Client: Which surface of the target does this binder cover? The target is a CCHC-type domain-containing protein from Lactuca, and the design is a 66-residue minibinder.

Target: MSNANANNNTSGSFSLMNLCQKVTFDGSNFKEWMRYIRMITRYEDKEYVLDEKLERINPEEATPEEMAAFEAHERDATKVHCIMLATMNLELQKSYEDMYPYEMHQDLLDRYHQSARQERYEIITNMITAKMGSGESLTAHLQRMQRYVDHLLKLNVKFDEDLAIDIILHSLPSCYSQFRMTYHMNKEEVTLSKLQGLLRTAESNLKDKSVASSSTVAAPVLAIGQGKGKKRKAPYKSHHKGKTQDGSSSSGTKAGSVKPSSDPKEAECFYCHQKGHWKRSCPKYLQDIKDGKIKPTFAGPKKK

Starting binder: SLDFEGFDAEDFFDAFMALEEDEDAGAYVFAFFYLNGFSLDIIRRLHRFFGLDFERDKRRYEEAMS

Co-folded model of the target and the binder:
């Protein structure tokens, strides 16, 4: 009976107690926690109090409608405030117990801004290292790439659409190399939507083995890129990525285990796992380099 | 000089998170893009996107590899 009397209305997935147990904000998980706060408050029709400041009102000059709106907003803000506090650890509760949700949200954004940097890093790394997989349809791959672009836009980050197109073209298997060359030679700038149509036409024509003379039809069709062909062809890939290439899928994996904070005083060192410094400043790491046990990955600041 | 031997995704993550505090972090970011096979034009635009000095970071990468 998951619907025990822990809450008056506990048979559903919308129990406040159940949601509070699911996510607790401890400073390291702001994005995950805010997503849950947004879900809860949206279900309660109170999400607006996070984004709209409760404005002072002069009771002597306010209409009854203005007074009622103020009182409704204040009641909603009080309920959301309780939800936010109930999902925080005790130290954070003390910091925010006297704020309305709008001011809390602004302060939390300011204090945990580094989570947005980590999210941008993850998206960009995923886009840069993405390859159309063996057996993956062109349509599925393009949808995945489009989701990365859309995610950056939601982060209020200006992403250059023609840069996104070039990254997408880079992610395609070598059978599209003629399409890439023709696209760049024609210097046609298109939207992402139009690019997807052009690529689907190129795929269709390559499948027919009967290529129409156009800038969108270039490479033999196998939507299944092996990835290796593209990387071996570029002059830089073979020489420099031998060590980092083995990390292309692991670099995505390692990037996925993002540190909770980018403040060096609160950072956990990736090498020794103690707080207070980054790997390049880690005493154990630096000593192991001196002892010849490892080779440095960062050489440190340029000495000039 | 900078050393990219053994450079992996963890080192790139450290460099990316250090962009505001470590003057060499940008060169490691450049190296990551370059070793993933992007053209210099695309890398220049990625550096602009991150607010990095492309010419400085490219020069530092080239010096480390010479």
């Amino acid at each position: 009976m998951s619907n025990a009397n822990a809450n008056n209305n506990t048979s559903g997935s919308f129990s406040l107690m159940n949601l509070c147990q699911k996510v607790t904000f401890d400073g390291s998980n702001f994005k995950e926690w805010m997503r849950y706060i947004r879900m809860i408050t949206r279900y309660e029709d109170k999400e607006y109090v996070l984004d709209e400041k409760l404005e002072r009102i002069n009771p002597e000059e306010a209409t009854p409608e203005e007074m009622a709106a103020f009182e409704a907003h204040e009641r909603d803000a009080t309920k959301v405030h309780c939800i936010m506090l109930a999902t925080m650890n005790l130290e954070l509760q003390k910091s925010y117990e006297d704020m309305y949700p709008y001011e809390m949200h602004q302060d939390l954004l300011d204090r945990y801004h580094q989570s947005a940097r980590q999210e941008r890093y993850e998206i960009i790394t995923n886009m840069i290292t993405a390859k159309m997989g063996s057996g993956e349809s062109l349509t599925a791959h393009l949808q995945r790439m489009q989701r990365y672009v859309d995610h950056l836009l939601k982060l209020n980050v200006k992403f250059d659409e023609d840069l996104a197109i070039d990254i997408i073209l880079h992610s395609l298997p070598s059978c599209y190399s003629q399409f890439r060359m023709t696209y760049h030679m024609n210097k046609e700038e298109v939207t992402l939507s139009k690019l997807q149509g052009l690529l689907r036409t190129a795929e269709s024509n390559l499948k027919d083995k009967s290529v129409a003379s156009s800038s969108t039809v270039a490479a033999p069709v196998l939507a299944i890129g092996q990835g290796k062909g593209k990387k071996r062809k570029a002059p830089y890939k073979s020489h420099h990525k031998g060590k980092t290439q083995d990390g292309s899928s692991s670099s995505g994996t390692k990037a996925g285990s993002v540190k909770p904070s980018s403040d060096p005083k609160e950072a956990e060192c990736f090498y020794c796992h103690q707080k207070g410094h980054w790997k390049r400043s880690c005493p154990k790491y630096l000593q192991d380099i001196k002892d010849g046990k490892i080779k440095p990955t960062f050489a440190g600041p340029k000495k000039k | 000089s900078l050393d990219f031997e053994g450079f992996d995704a963890e080192d790139f993550f450290d460099a990316f998170m250090a962009l505001e505090e470590d003057e060499d972090a940008g060169a490691y970011v450049f190296a990551f893009f370059y070793l993933n096979g992007f053209s210099l034009d695309i890398i220049r635009r990625l550096h602009r996107f991150f607010g990095l000095d492309f010419e400085r970071d490219k020069r530092r990468y080239e010096e480390a590899m010479s």

Consultant: It covers a helical face from target Arg117 to Thr129, an adjoining stretch from Val157 to His170, and loop residues including Phe270, Lys279, Thr297 and Phe298. All structures here are computer models, and the effects on binding are predicted from them, not measured.

Client: The first step is Arg45Ala + Phe50Ser, in binder helix 3. What do those residues touch?

Consultant: Arg45 forms salt bridges with target Asp162 and Asp166 and lies against Leu163, while Phe50 rests on target Ile124. The pair is predicted to weaken binding greatly, so the starting design stays. No reliable bound arrangement emerges. Losing either the charge pairing or the hydrophobic cover could be responsible.

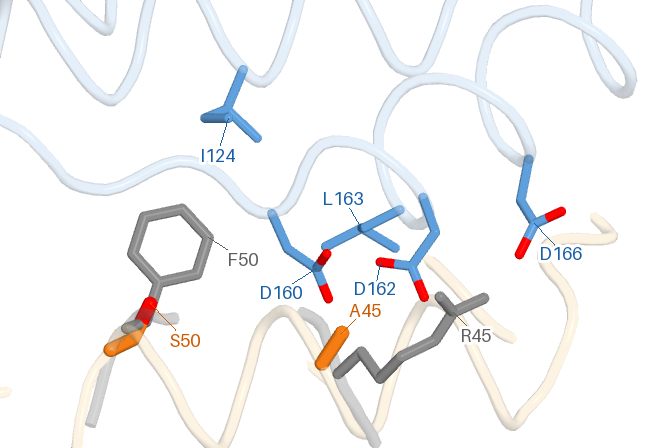
Arg45Ala + Phe50Ser, with old side chains gray, new ones orange, and target Ile124, Asp162, Leu163 and Asp166 blue. Each close-up shows one of several predicted models, with close polar atoms joined by dashes; the text goes by what most predictions agree on, which may be fewer bonds.

Client: What about Phe12Tyr + Phe16Ile in helix 1?

Consultant: Both original rings lean on target Tyr121. Predicted binding is about the same, and the pair is not kept. The binder shifts: Ile16 still meets Tyr121, Tyr12 moves to target Thr125, and Asp8 reaches target Phe270. Position 16 seems able to manage without a ring.

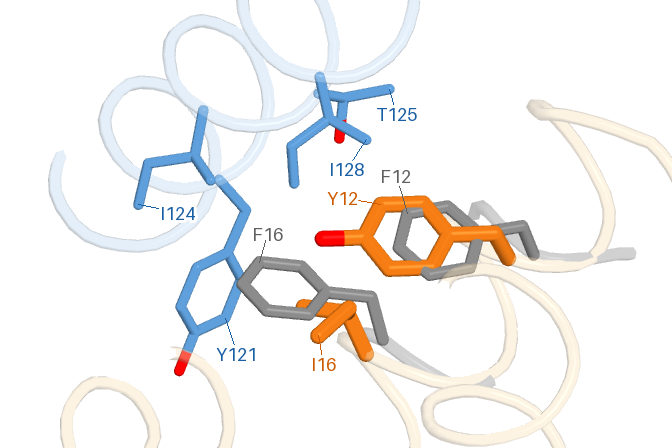
Phe12Tyr + Phe16Ile beside target Tyr121, Ile124, Thr125 and Ile128.

Client: And Asp14Thr + Leu46Arg?

Consultant: Asp14 in helix 1 touches target Phe298, and Leu46 in helix 3 touches target Leu163. This variant badly underperforms the start in silico and is dropped. It cannot be placed on the target with confidence. Pushing a charged arginine into a hydrophobic patch is a plausible cause, though Asp14Thr may contribute.

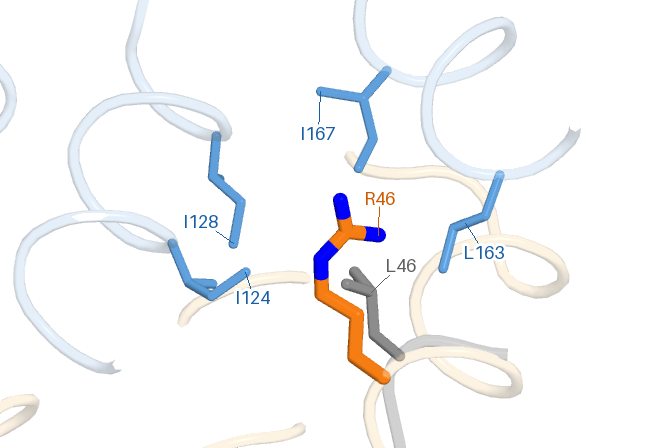
Leu46Arg among target Ile124, Ile128, Leu163 and Ile167.

Client: How does Glu10Lys + Glu21Ala do?

Consultant: Glu10 in helix 1 lies against target Phe270, while the loop residue Glu21 has no regular partner. The variant ties with the start in silico and is set aside. The binder sits differently, with neither new residue holding a contact, which suggests that neither acid is essential.

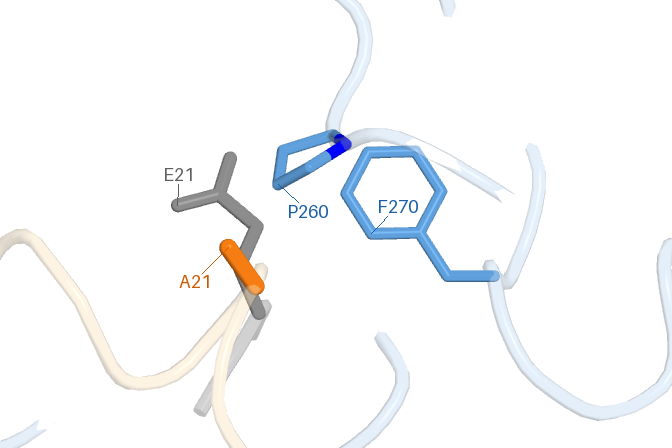
Glu21Ala, shown with target Pro260 and Phe270.

Client: What happens with Phe7Asp?

Consultant: Phe7, in the loop before helix 1, rests on target Thr297. Binding is predicted to stay level, so Phe7 remains. The binder adopts another orientation, where the aspartate finds no lasting partner. The ring's contact apparently adds little.

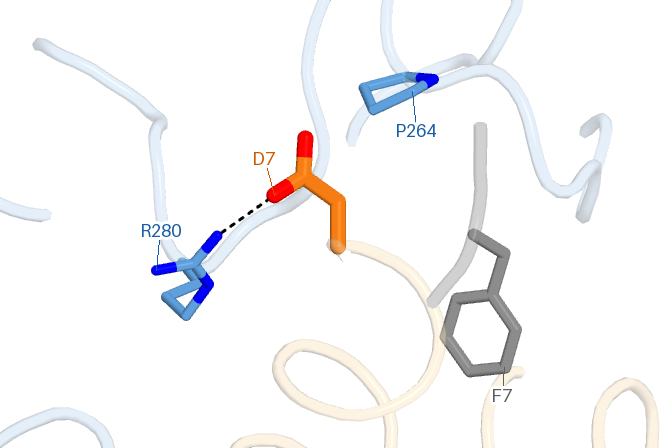
Phe7Asp, shown with target Pro264 and Arg280.

Client: And Glu10Phe, replacing the glutamate that meets target Phe270?

Consultant: That matches the start in silico and is not adopted. Aromatic rings can stack, but the binder shifts and Phe10 never settles against Phe270 or any other target residue.

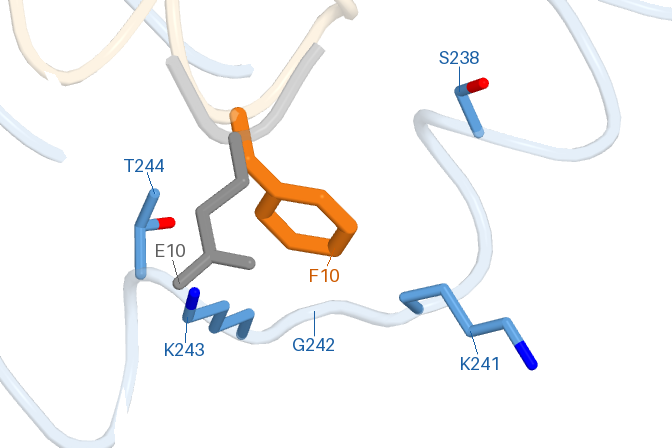
Glu10Phe near target Ser238, Lys241 and Lys243.

Client: What does Tyr34Phe do in helix 2?

Consultant: Tyr34 touches target His240. Removing its hydroxyl leaves predicted binding much as it was, and the start is retained. The contact fades as the binder moves, so it is probably a minor one.

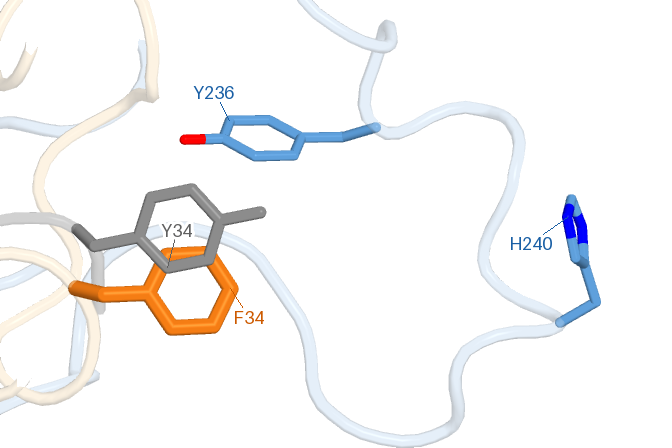
Tyr34Phe with target Tyr236 and His240.

Client: And Phe33Leu, next door?

Consultant: Phe33 presses against target Ile128. The substitution is predicted to strengthen binding greatly, giving a new best design so far. Leu33 only grazes Ile128, but the binder resettles so that Phe12 reaches Ile128 and Met17 reaches target Tyr121, while Phe38 leaves target Ile167. Perhaps the bulky ring was keeping helix 1 from seating well, and the smaller hydrophobic side chain makes room.

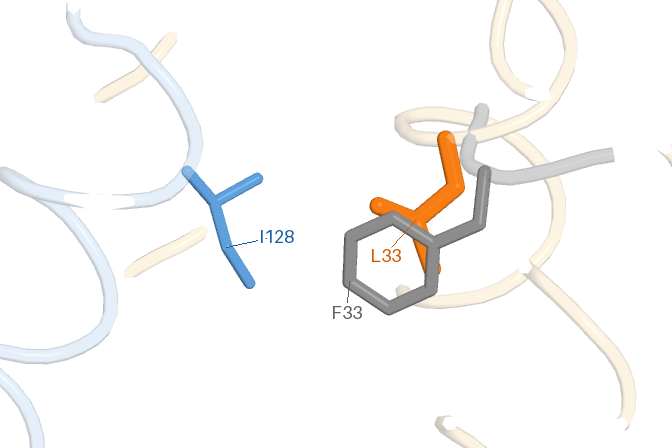
Phe33Leu beside target Ile128.

Client: With Leu33 carried forward, what about Phe7Leu?

Consultant: In this background Phe7 has no consistent contact. The leucine version outperforms it in silico and becomes the best design so far. Leu7 brushes target Thr297, and with a shift of the binder, Glu10 gains a hydrogen bond to the backbone of target Lys279. The benefit may come from repositioning more than from the leucine's own light touch.

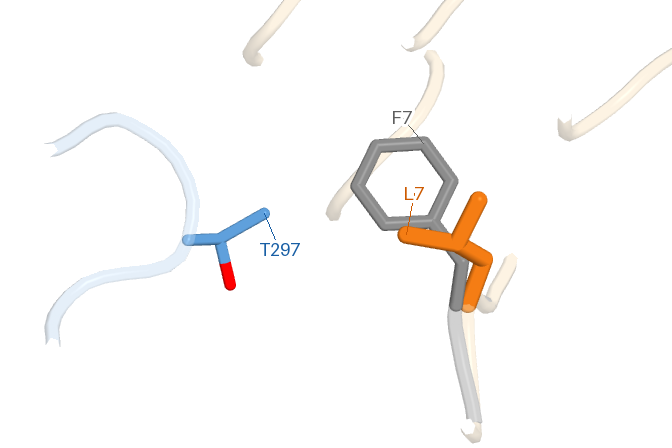
Phe7Leu beside target Thr297.

Client: The next step is Phe38Ser.

Consultant: Phe38, in the loop between helices 2 and 3, covers target Ile128 and His170. Serine is predicted to diminish binding sharply, so phenylalanine stays. The variant has no dependable docked position. A small polar side chain presumably cannot replace the ring's broad nonpolar surface.

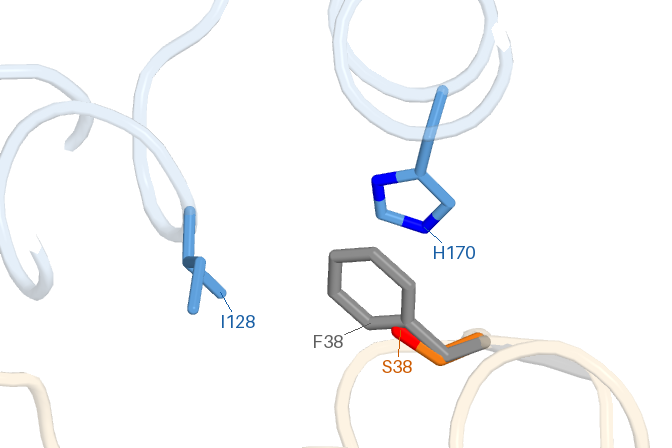
Phe38Ser with target Ile128 and His170.

Client: How about Glu10Gln + Phe16Leu?

Consultant: Glu10 now touches target Phe270 and Lys279, hydrogen bonding to the latter's backbone. Phe16 sits against target Tyr121 and Ile124, and its backbone bonds to target Arg117. Together the substitutions are predicted to boost binding, and both join the best design so far.

Gln10 keeps only Phe270, while Leu16 keeps Tyr121 and the Arg117 bond. Helix 3 also rearranges its contacts: Leu46 gains target Phe159, Phe49 trades target Lys158 for Ile124, and Phe50 trades Phe159 for Tyr121. A smaller residue at 16 may let helix 3 close in on this hydrophobic patch, but neither substitution appears alone, so the credit belongs to the pair.

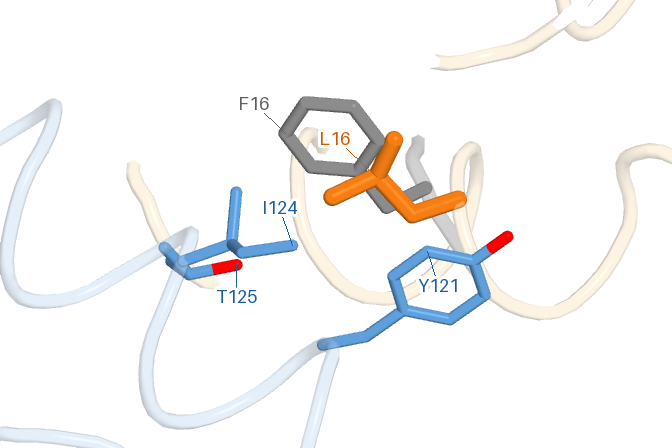
Phe16Leu beside target Tyr121, Ile124 and Thr125.

Client: What comes of Asn36His + Phe38Leu?

Consultant: The backbone of Asn36, in helix 2, hydrogen bonds to target His170, and Phe38 still spans target Ile128 and His170. No real change in binding is predicted, and the pair is left out. After a shift, His36 bonds to the backbone of Ile128, Leu38 touches His170, and Leu33 settles onto Ile128. Leucine may preserve nonpolar cover that serine could not, or its neighbors may compensate.

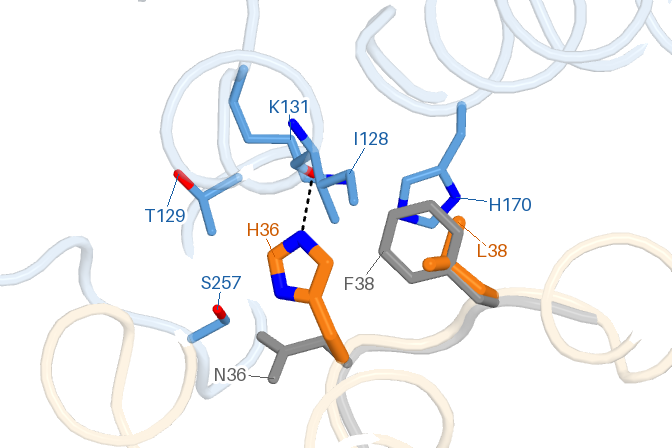
Asn36His + Phe38Leu near target Ile128, Thr129, Lys131 and His170.

Client: And Asp24Gly in helix 2?

Consultant: Asp24 lies against target Lys302. In silico the variant runs even with the best design so far, which stays unchanged. Gly24 loses the contact, but the binder moves and engages target Arg280 through the Gly6 backbone and an Asp11 salt bridge. Those gains may offset the loss.

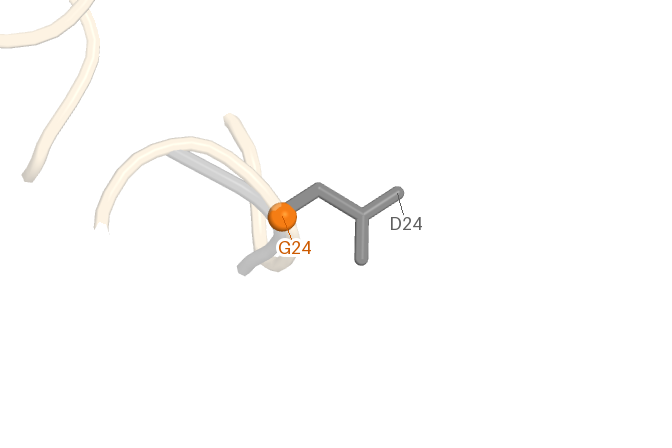
Asp24Gly, with no target residue near enough to draw.

Client: What about Met65Ala?

Consultant: Met65, in helix 4, has no stable contact with the target. Predicted binding holds steady, and methionine is retained. Although the binder shifts, alanine finds no partner either, as expected for a position outside the interface.

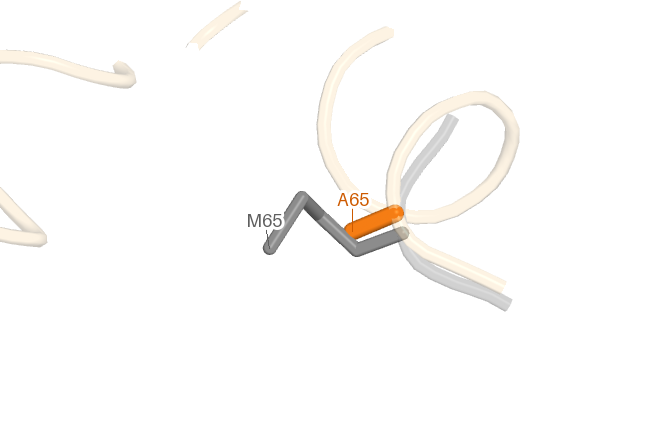
Met65Ala, with no target residue within drawing range.

Client: How does Glu20Tyr fare?

Consultant: Glu20, in the loop after helix 1, forms a salt bridge with target Arg117. The substitution is neutral in silico and is not carried forward. Tyr20 rests on target Asp110 instead, and the Leu16 backbone loses its bond to Arg117. The new packing may make up for the lost polar contacts.

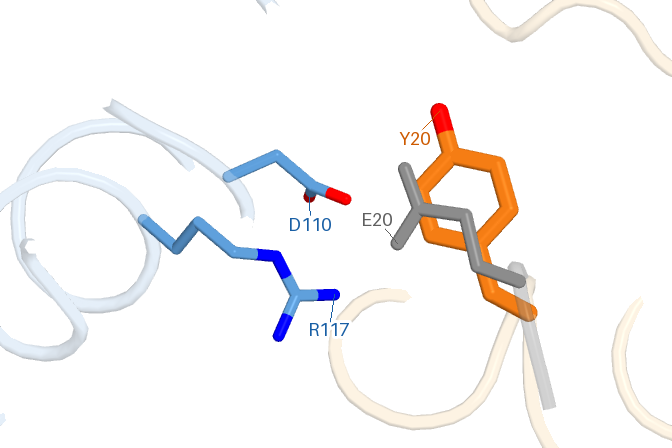
Glu20Tyr with target Asp110 and Arg117.

Client: And Phe13Tyr in helix 1?

Consultant: Phe13 lies across target Tyr121, Glu122 and Thr125. Computed binding is essentially unaltered, so Phe13 stays. Tyrosine keeps the same partners despite a shift, suggesting that the ring does the work and the hydroxyl adds little.

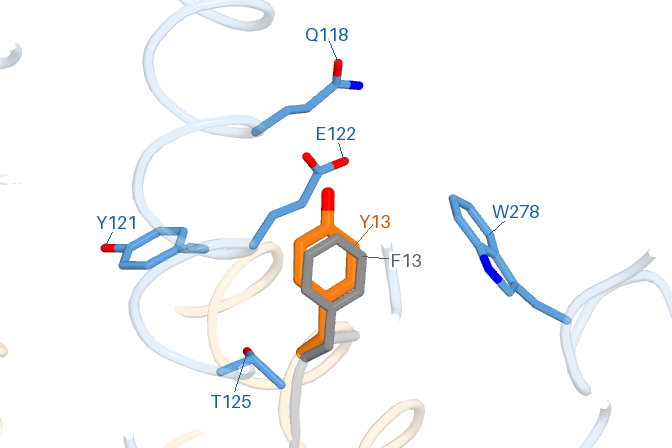
Phe13Tyr among target Gln118, Tyr121, Glu122, Thr125 and Trp278.

Client: What does Phe12Tyr do on its own?

Consultant: Phe12 now contacts target Thr125 and Ile128. Tyrosine performs comparably in silico and is not taken up. The binder adjusts, but both contacts persist, so this site too seems to accept a hydroxyl without profiting from it.

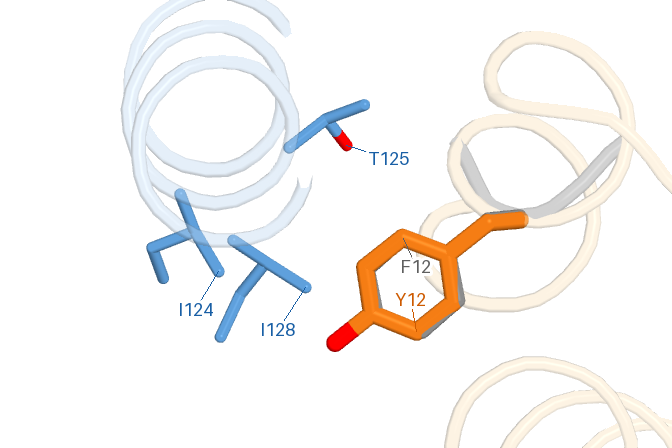
Phe12Tyr beside target Ile124, Thr125 and Ile128.

Client: Which design is best overall?

Consultant: The one carrying Phe7Leu + Glu10Gln + Phe16Leu + Phe33Leu. It far outperforms the start in silico, and its interface is modelled with confidence.

Its sequence: SLDFEGLDAQDFFDALMALEEDEDAGAYVFAFLYLNGFSLDIIRRLHRFFGLDFERDKRRYEEAMS

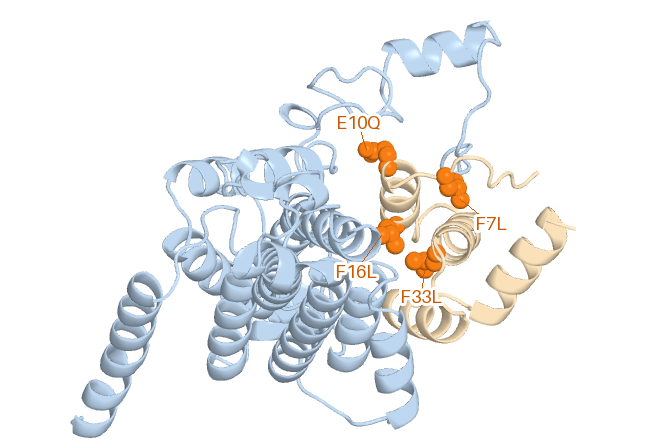
The whole final complex, with the target pale blue, the binder pale orange, and the side chains that differ from the start as orange spheres.

Client: So what does this target want from a binder?

Consultant: The predictions favor hydrophobic cover over target Tyr121, Ile124, Ile128, Phe159 and Leu163. Binder helix 1 supplies it with aromatic rings at 12 and 13, either phenylalanine or tyrosine, alongside Leu16 and Met17. Helix 3 adds Leu46, Phe49 and Phe50, and a sizable nonpolar residue at 38 reaches target His170. Beside this patch, binder Arg45 offers a positive charge to target Asp160 and Asp166.

More bulk is not always favored. Leucine is preferred to phenylalanine at binder positions 33 and 7, and at 16 when accompanied by Gln10. Positions 21, 24, 34 and 65 look tolerant of the substitutions tried, as does 20 despite its salt bridge.

The predictions argue against serine at 38. They also disfavor Arg45Ala + Phe50Ser and Asp14Thr + Leu46Arg. Those results come only from pairs, but the cautious course is to keep Arg45 and Asp14, and to avoid small polar or charged residues on the hydrophobic face of helix 3.